# Mutations at the Interface Between a Nanobody and NusB

The nanobody covers a mostly helical surface of NusB, a bacterial transcription antitermination protein, here from Deferribacter; the chain shown may be one domain of it. That surface mixes greasy and aromatic side chains with charged ones. All structures and binding effects described here are computed estimates, which only experiments could confirm.

Target sequence: MKLKSIAREKAFKMLYQAEMTNFKPDRLIKQFWELDEEKNEKVKLLANKLFRLVIDKKGYADDIISKYLKEGWTFERLTETVKNTLRLGIAELFNTETPVYAILDEYTTLAKKYEDEKAASFVNGVLEKIRKDFNIERG

Starting nanobody sequence: QVQLQESGGGLVQPGGSLRLSCAASGTIVSLSIMGWYRQAPGKERELVASITPRGYTHYAESVEGRFTISRDNVKNTLYLQMNSLKPEDTAMYYCRDVDSDSWGQGTQVTVSS

Backbone model:
């Protein structure tokens, strides 16, 4: 598993834990690594960076997500897996140079792993629609 | 029918400032995702800044800390304050209502010594 993929999964888990504890980012990061067995410092740095980016941009991401839901869906009906994979995907689309295909593939894979194929398809469709509408074409 | 009219572009020296305005009609800027895009000669159009209905903002890395997106909900107008301008900021700047996929005609910003 590549370092960036591992870091993305760790950031995803951090977001889950942050929702459950309501800890400030510094405390959440410290507690997460005290319990996790990851030894690679590059992975930890990347995961922390992604986690902080999502927290910093959460309001923007959530407003974007809300505009791109299917008719009849609300943000509150989304699972935490779907919310957090979308938040991470949007954070990377707008704030990094990661190729678009990699972003969509990584977060579709995480949604499938932690929920199901329906969630994966939904995450992929929403991220692709956002990417197209905002003209994010790199990669 | 959404109409967006940009103004405030022009010629400015490096390090200078400009304030772009986008007067909107047929849409309410505080209820849409609004954005500023730019296109330099020979390049693809890129997102510069955007603002969501609840007021959350995003900036391209190349302009963060130098540009500020804002709006005046009474005048129904979107703004882009551009400080510390660089030659690389030279482009046609477009106002966009993302919800309706409506674009203004653009205003030219040229940064040259």
């Amino acid at each position: 598993m590549k370092l960036k993929s591992i870091a993305r999964e760790k950031a995803f888990k951090m977001l889950y834990q942050a929702e459950m504890t309501n800890f400030k980012p510094d405390r959440l990061i410290k507690q997460f690594w005290e319990l996790d067995e990851e030894k690679n410092e590059k992975v930890k740095l990347l995961a922390n960076k992604l986690f902080r980016l999502v927290i910093d941009k959460k309001g923007y991401a959530d407003d974007i997500i809300s505009k791109y839901l299917k008719e009849g869906w609300t943000f509150e009906r989304l699972t935490e897996t779907v919310k957090n994979t979308l938040r991470l995907g949007i954070a990377e689309l707008f704030n990094t140079e990661t190729p678009v295909y990699a972003i969509l593939d990584e977060y579709t894979t995480l949604a499938k792993k932690y929920e199901d194929e329906k969630a994966a398809s939904f995450v992929n469709g929403v991220l692709e629609k956002i990417r197209k509408d905002f003209n994010i074409e790199r990669g | 029918q959404v109409q967006l009219q940009e103004s405030g572009g022009g010629l400015v020296q490096p390090g200078g400032s400009l304030r772009l305005s986008c007067a909107a009609s047929g849409t309410i800027v505080s209820l849409s995702i609004m954005g500023w895009y730019r296109q330099a000669p020979g390049k693809e159009r890129e997102l510069v800044a955007s603002i969501t209905p609840r007021g959350y903002t995003h900036y391209a890395e190349s302009v963060e800390g130098r540009f500020t997106i804002s709006r005046d909900n009474v005048k129904n107008t979107l703004y882009l304050q551009m400080n510390s301008l660089k030659p690389e900021d030279t482009a046609m700047y477009y106002c966009r209502d993302v919800d309706s996929d409506s674009w203004g005609q653009g205003t030219q910003v040229t940064v040259s010594s």

Residues are numbered sequentially along each chain. On the target, Tyr60, Asp63, Ile64 and Lys67 lie on helices, as do Phe94, Asp133 and Phe134. In the starting model, the nanobody's CDR1 met Lys67 and set Ile33 against Ile64 and Phe134. Its CDR2 reached Tyr60, Asp63 and Phe94, with Arg54 in a salt bridge to Asp63. Its CDR3 approached Lys67, Asp133 and Phe134.

1. The first candidate carried Leu31→Glu in CDR1. Leu31 had met the target only through its backbone, which hydrogen-bonded to Lys67. The mutation was predicted to strengthen binding, and it became the current lead. Glu31 kept the same backbone bond and formed no modelled salt bridge; a negative charge near a lysine may still be favorable at longer range.

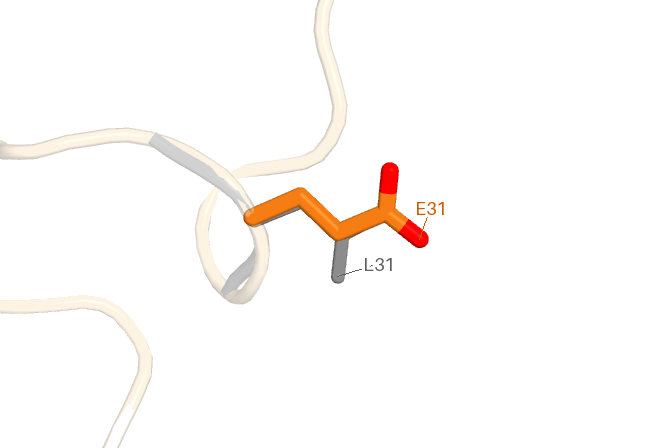
Leu31→Glu, with the old side chain in gray and the new one in orange; target residues would be blue, but none is close enough to be drawn. Dashes in these pictures mark polar contacts in a single prediction; only those that persist from model to model count as bonds in the text.

2. Next came Val29→Ile, also in CDR1, at a position with no steady contact to the target. Predicted binding was essentially unchanged, so the lead stayed as it was. Ile29 made no steady contact either, which fits a small change in size away from the interface.

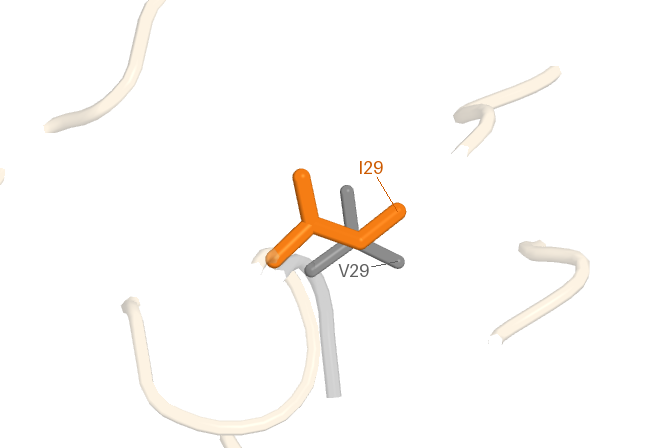
Val29→Ile, with no target residue close enough to be drawn.

3. Arg54→Glu/His58→Pro changed two CDR2 positions. Arg54 packed on Asp63, formed a salt bridge with it and hydrogen-bonded to it through its backbone, while His58 packed on Tyr60 and Phe94. The pair was predicted to weaken binding greatly and was set aside. The model did not settle on a reliable placement, so new contacts cannot be read. Glu54 would set like charge against Asp63, but the shares of the two mutations cannot be separated.

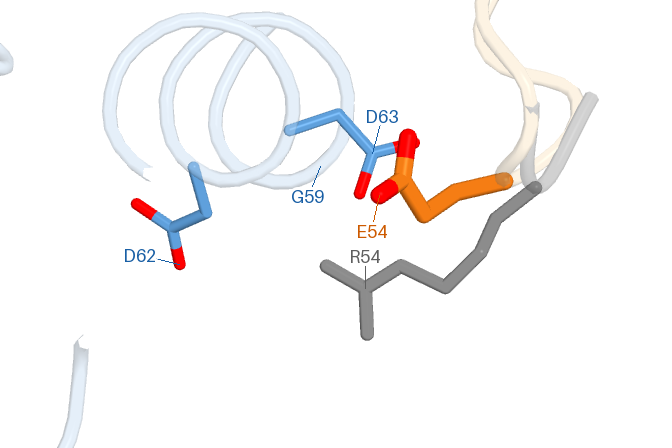
Arg54→Glu laid onto the earlier design's pose, with target residues Gly59, Asp62 and Asp63.

4. Asp99→Asn/Ser100→Thr altered CDR3. Asp99 packed on Lys67 and formed a salt bridge with it; Ser100 had no steady contact. The candidate was predicted to bind more strongly and became the current lead. Asn99 only grazed Lys67, and Thr100 touched nothing steadily. Elsewhere, Arg96 gained a salt bridge with the target's Asp133, while Glu31 lost its backbone bond to Lys67 and Ile33 its packing on Phe134. These mixed changes do not clearly explain the gain.

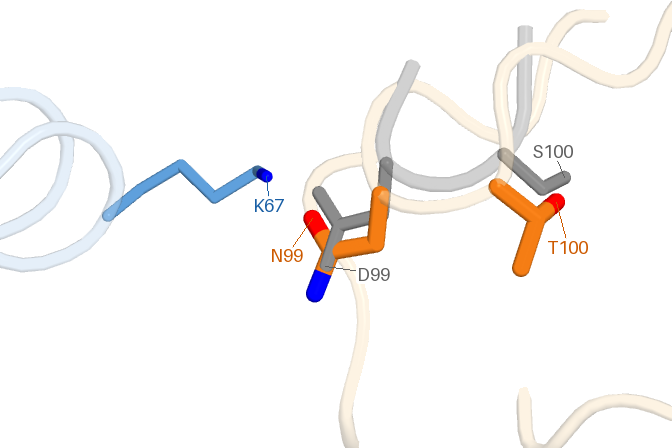
Asp99→Asn/Ser100→Thr, with target residue Lys67.

5. Asn99→Glu returned an acid to the position that had grazed Lys67. Predicted binding stayed about level, and the lead was kept. Glu99 packed on Lys67 and formed a salt bridge with it, and Ile33 again met Phe134, but Arg96 lost its salt bridge with Asp133. The gains and losses may roughly have offset one another.

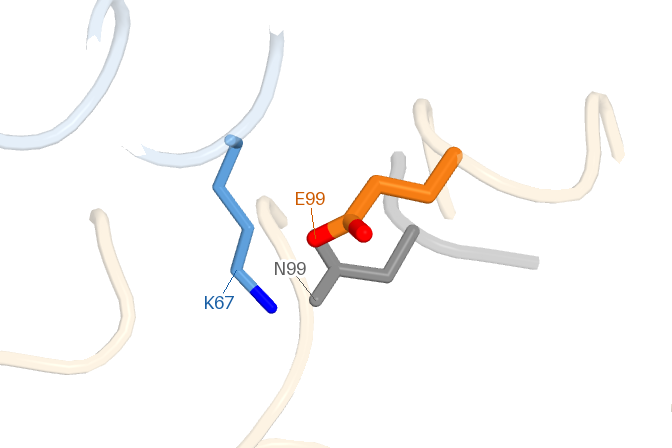
Asn99→Glu, with target residue Lys67.

6. Ser32→Asn replaced a small CDR1 residue that had no steady contact. It was predicted to strengthen binding and was carried forward as the current lead. Asn32 hydrogen-bonded to Lys67, Glu31 regained its backbone bond to the same lysine, and Ile33 again packed on Phe134. Leu47's packing on Phe134 and Arg96's salt bridge with Asp133 were lost. The likely reason is that the larger, polar asparagine could reach the lysine where serine had not.

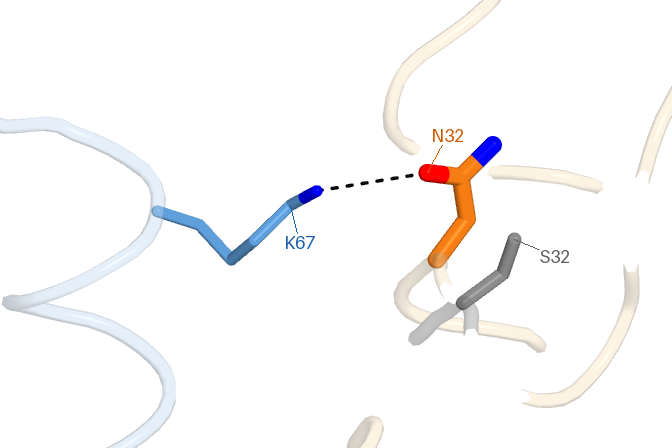
Ser32→Asn, with target residue Lys67.

7. Thr57→Leu/His58→Ile made two neighboring CDR2 residues greasier. Thr57 had only brushed Tyr60, whereas His58 packed on Tyr60 and Phe94. The pair was predicted to weaken binding severely, and the lead remained in place. Both new residues kept their predecessors' contacts, but Glu31 and Asn32 lost their bonds to Lys67, and Ile33 its packing on Phe134. Losing polar character in CDR2 may have been costly, though neither mutation can be blamed alone.

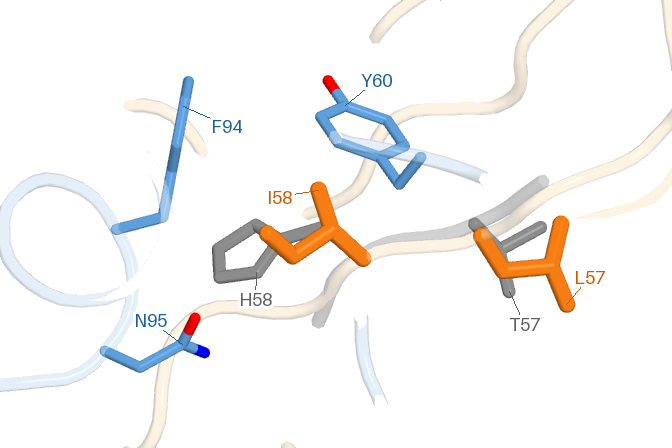
Thr57→Leu/His58→Ile, with target residues Tyr60, Phe94 and Asn95.

8. Ile33→Arg was made in CDR1, where Ile33 packed on Ile64, Lys67 and Phe134. It was predicted to weaken binding by a wide margin, and the lead did not change. No dependable pose emerged, so Arg33 has no contacts to report. A positive charge would suit neither the greasy neighbors nor Lys67.

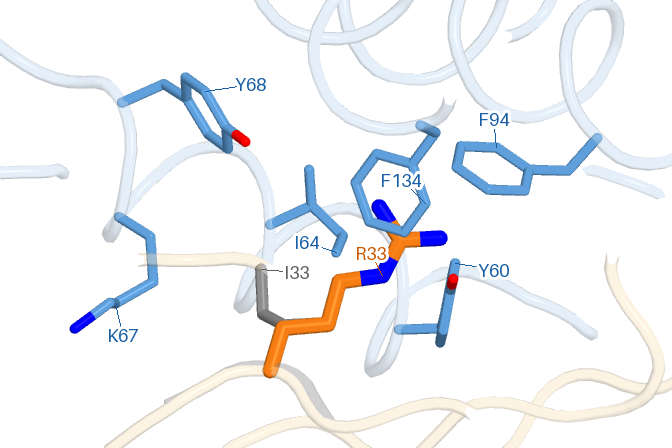
Ile33→Arg laid onto the earlier design's pose, with target residues Tyr60, Ile64, Lys67, Tyr68, Phe94 and Phe134.

9. Tyr56→Arg/Thr57→Asn returned to CDR2. Tyr56 packed on Gly59 and Tyr60, and Thr57 only brushed Tyr60. Predicted binding fell sharply, leaving the lead untouched. Arg56 kept the packing and added a salt bridge with Asp63, while Arg54 lost its backbone bond to that residue. Loss of the aromatic ring may have outweighed the new charge pairing, though Asn57 could have contributed.

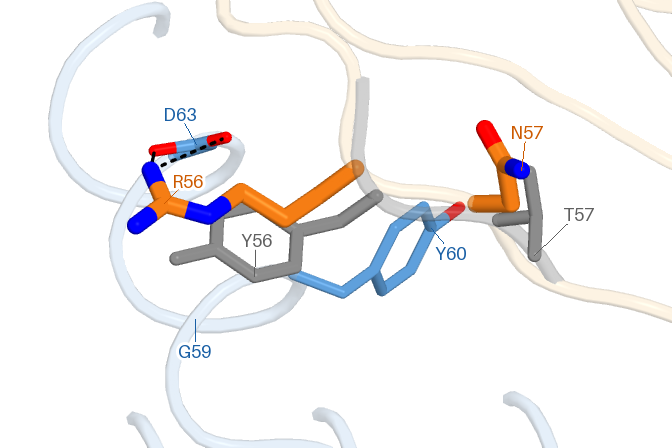
Tyr56→Arg/Thr57→Asn, with target residues Gly59, Tyr60 and Asp63.

10. Asn99→Asp/Thr100→Ser restored the starting residues at both CDR3 positions. Asn99 had grazed Lys67 and Tyr68; Thr100 had no steady contact. The candidate was predicted to bind less well, so the lead stood. Asp99 recovered its packing and salt bridge with Lys67, but Asn32 lost its hydrogen bond there. Competition for the same lysine is one possible reason.

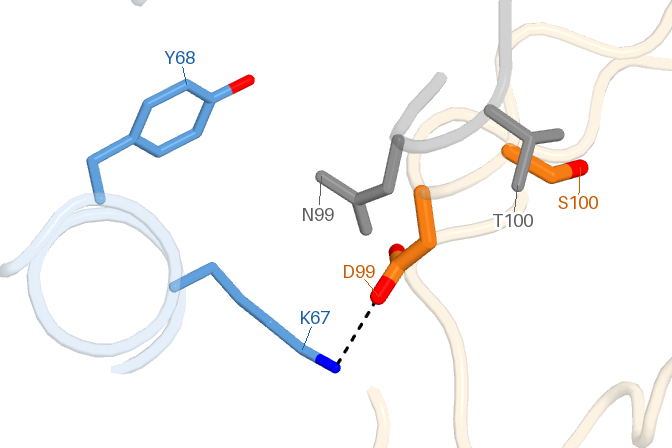
Asn99→Asp/Thr100→Ser, with target residues Lys67 and Tyr68.

11. Ser50→Ala removed a CDR2 hydroxyl that hydrogen-bonded to Tyr60. Predicted binding hardly moved, and the lead was retained. Ala50 merely skimmed Tyr60, while Pro53 gained packing on Lys67. The lost hydrogen bond was apparently worth little in this setting.

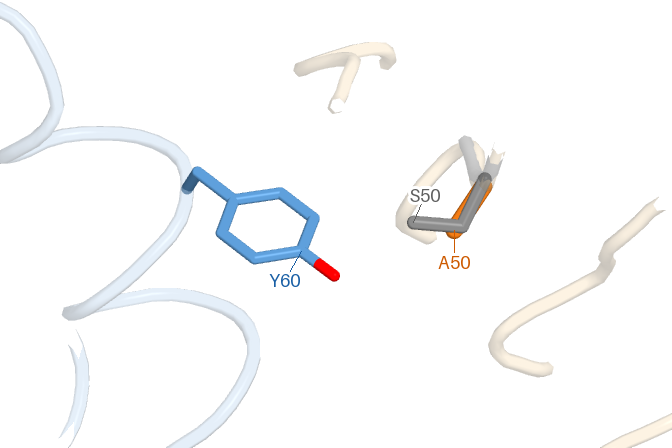
Ser50→Ala, with target residue Tyr60.

12. Tyr56→His/Asn99→Ser joined a CDR2 change to one in CDR3. Tyr56 packed on Gly59 and Tyr60; Asn99 grazed Lys67 and Tyr68. The pair was predicted to weaken binding and was not adopted. His56 kept the packing and hydrogen-bonded to Asp63 and to the backbone of Gly59, while Ser99 grazed only Lys67. Arg54's backbone bond to Asp63 and Asn32's bond to Lys67 disappeared. The smaller ring of histidine may have served less well, but the pair alone cannot settle this.

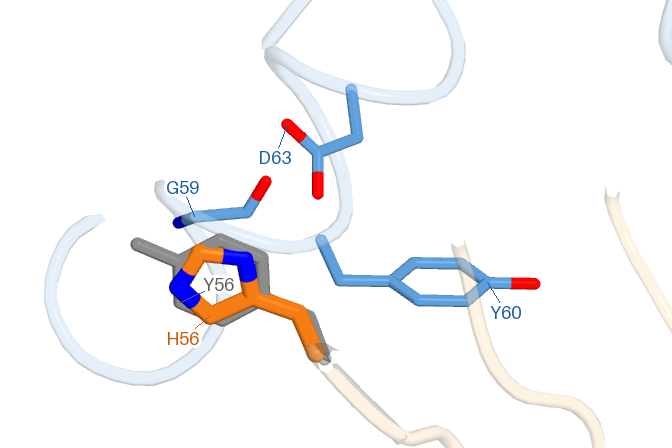
Tyr56→His, with target residues Gly59, Tyr60 and Asp63.

13. Asn99→Ser was then tested alone, at the same lightly touching CDR3 position. Predicted binding was much the same, and the lead held. Ser99 still grazed Lys67, and Pro53 gained packing on it. Since this mutation was nearly neutral by itself, the preceding pair's predicted loss probably came mainly from Tyr56→His.

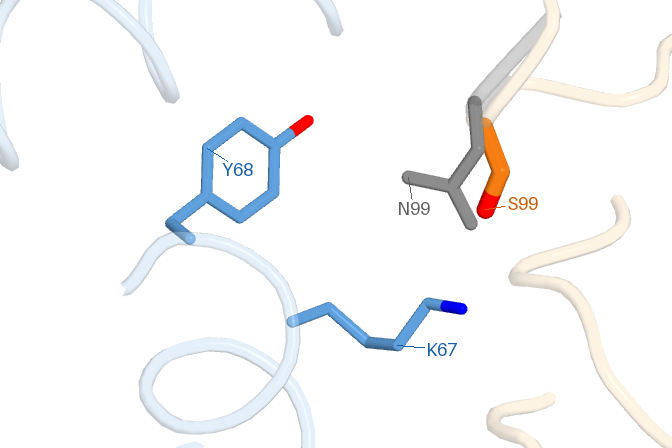
Asn99→Ser, with target residues Lys67 and Tyr68.

14. Thr57→Val/Arg96→His paired a CDR2 residue that brushed Tyr60 with a CDR3 arginine that hydrogen-bonded to Asn135 and to the backbone of Asp133. The combination was predicted to weaken binding, so the lead was unaltered. Val57 still brushed Tyr60, but His96 only skimmed Asp133, and Glu31 and Asn32 lost their bonds to Lys67. Histidine's shorter reach probably mattered, although Val57 was not tested separately.

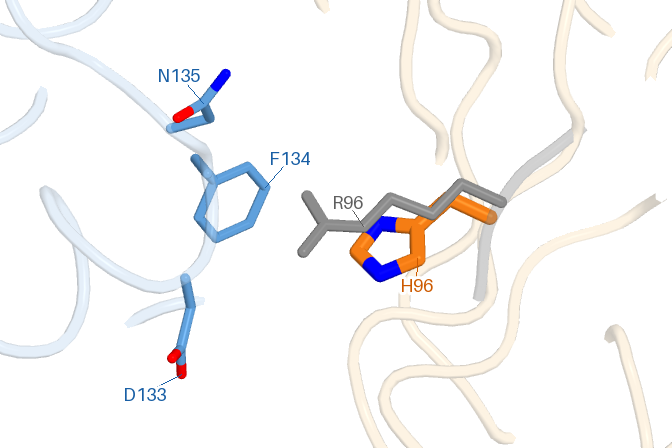
Arg96→His, with target residues Asp133, Phe134 and Asn135.

15. Val98→Ile/Asp101→Gly changed two more CDR3 positions. Val98 packed on Asp133 and Phe134; Asp101 had no steady contact. The pair was predicted to strengthen binding and became the current lead. Ile98 kept the same packing, Leu47 again met Phe134, and Pro53 packed on Lys67. Isoleucine's extra greasy surface may have suited Phe134, but the share owed to Gly101 is unknown.

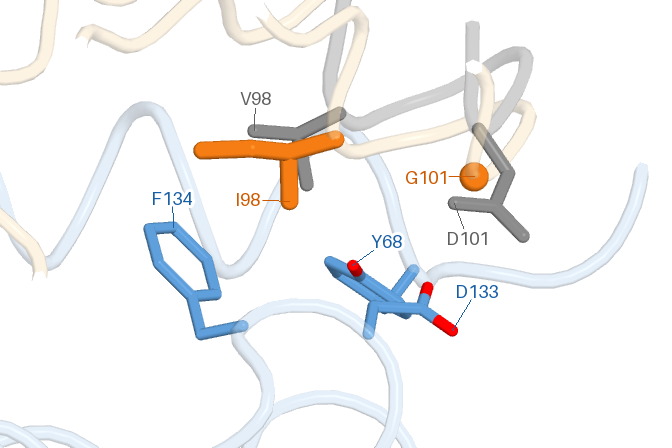
Val98→Ile/Asp101→Gly, with target residues Tyr68, Asp133 and Phe134.

This last candidate was the best overall, with predicted binding far stronger than that of the starting nanobody. It combined Glu31, Asn32, Ile98, Asn99, Thr100 and Gly101. In its model, Asn99 also hydrogen-bonded to Tyr68.

Final nanobody sequence: QVQLQESGGGLVQPGGSLRLSCAASGTIVSENIMGWYRQAPGKERELVASITPRGYTHYAESVEGRFTISRDNVKNTLYLQMNSLKPEDTAMYYCRDINTGSWGQGTQVTVSS

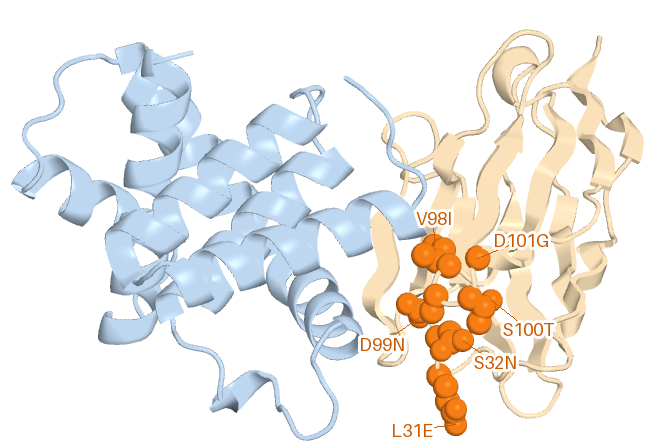
The whole final complex, with the target in pale blue, the nanobody in pale orange and the side chains that differ from the start as orange spheres.

For this face of NusB, the predictions favor a greasy center with polar and charged groups around it. Position 33 wants a greasy side chain such as isoleucine against Ile64 and Phe134, and arginine there is best avoided. Near Lys67, glutamate at 31 and asparagine at 32 were each favored on their own. In CDR2, tyrosine at 56 is the safest choice, since neither arginine nor histidine replaced it well, even while contacting Asp63. Arginine at 54 and histidine at 58 also look worth keeping, although they were changed only in pairs.

In CDR3, arginine at 96 suits the area around Asp133, and isoleucine at 98 suits Phe134, both with the doubt that comes from paired mutations. Position 99 is more forgiving: with Thr100 present, asparagine, serine and glutamate were predicted to be nearly equal. The Asp99 and Ser100 combination fared worse, for reasons left unresolved. Position 50 tolerated the loss of its hydrogen bond. The broader lesson is that an added salt bridge or hydrogen bond did not guarantee stronger predicted binding; what it displaced mattered too.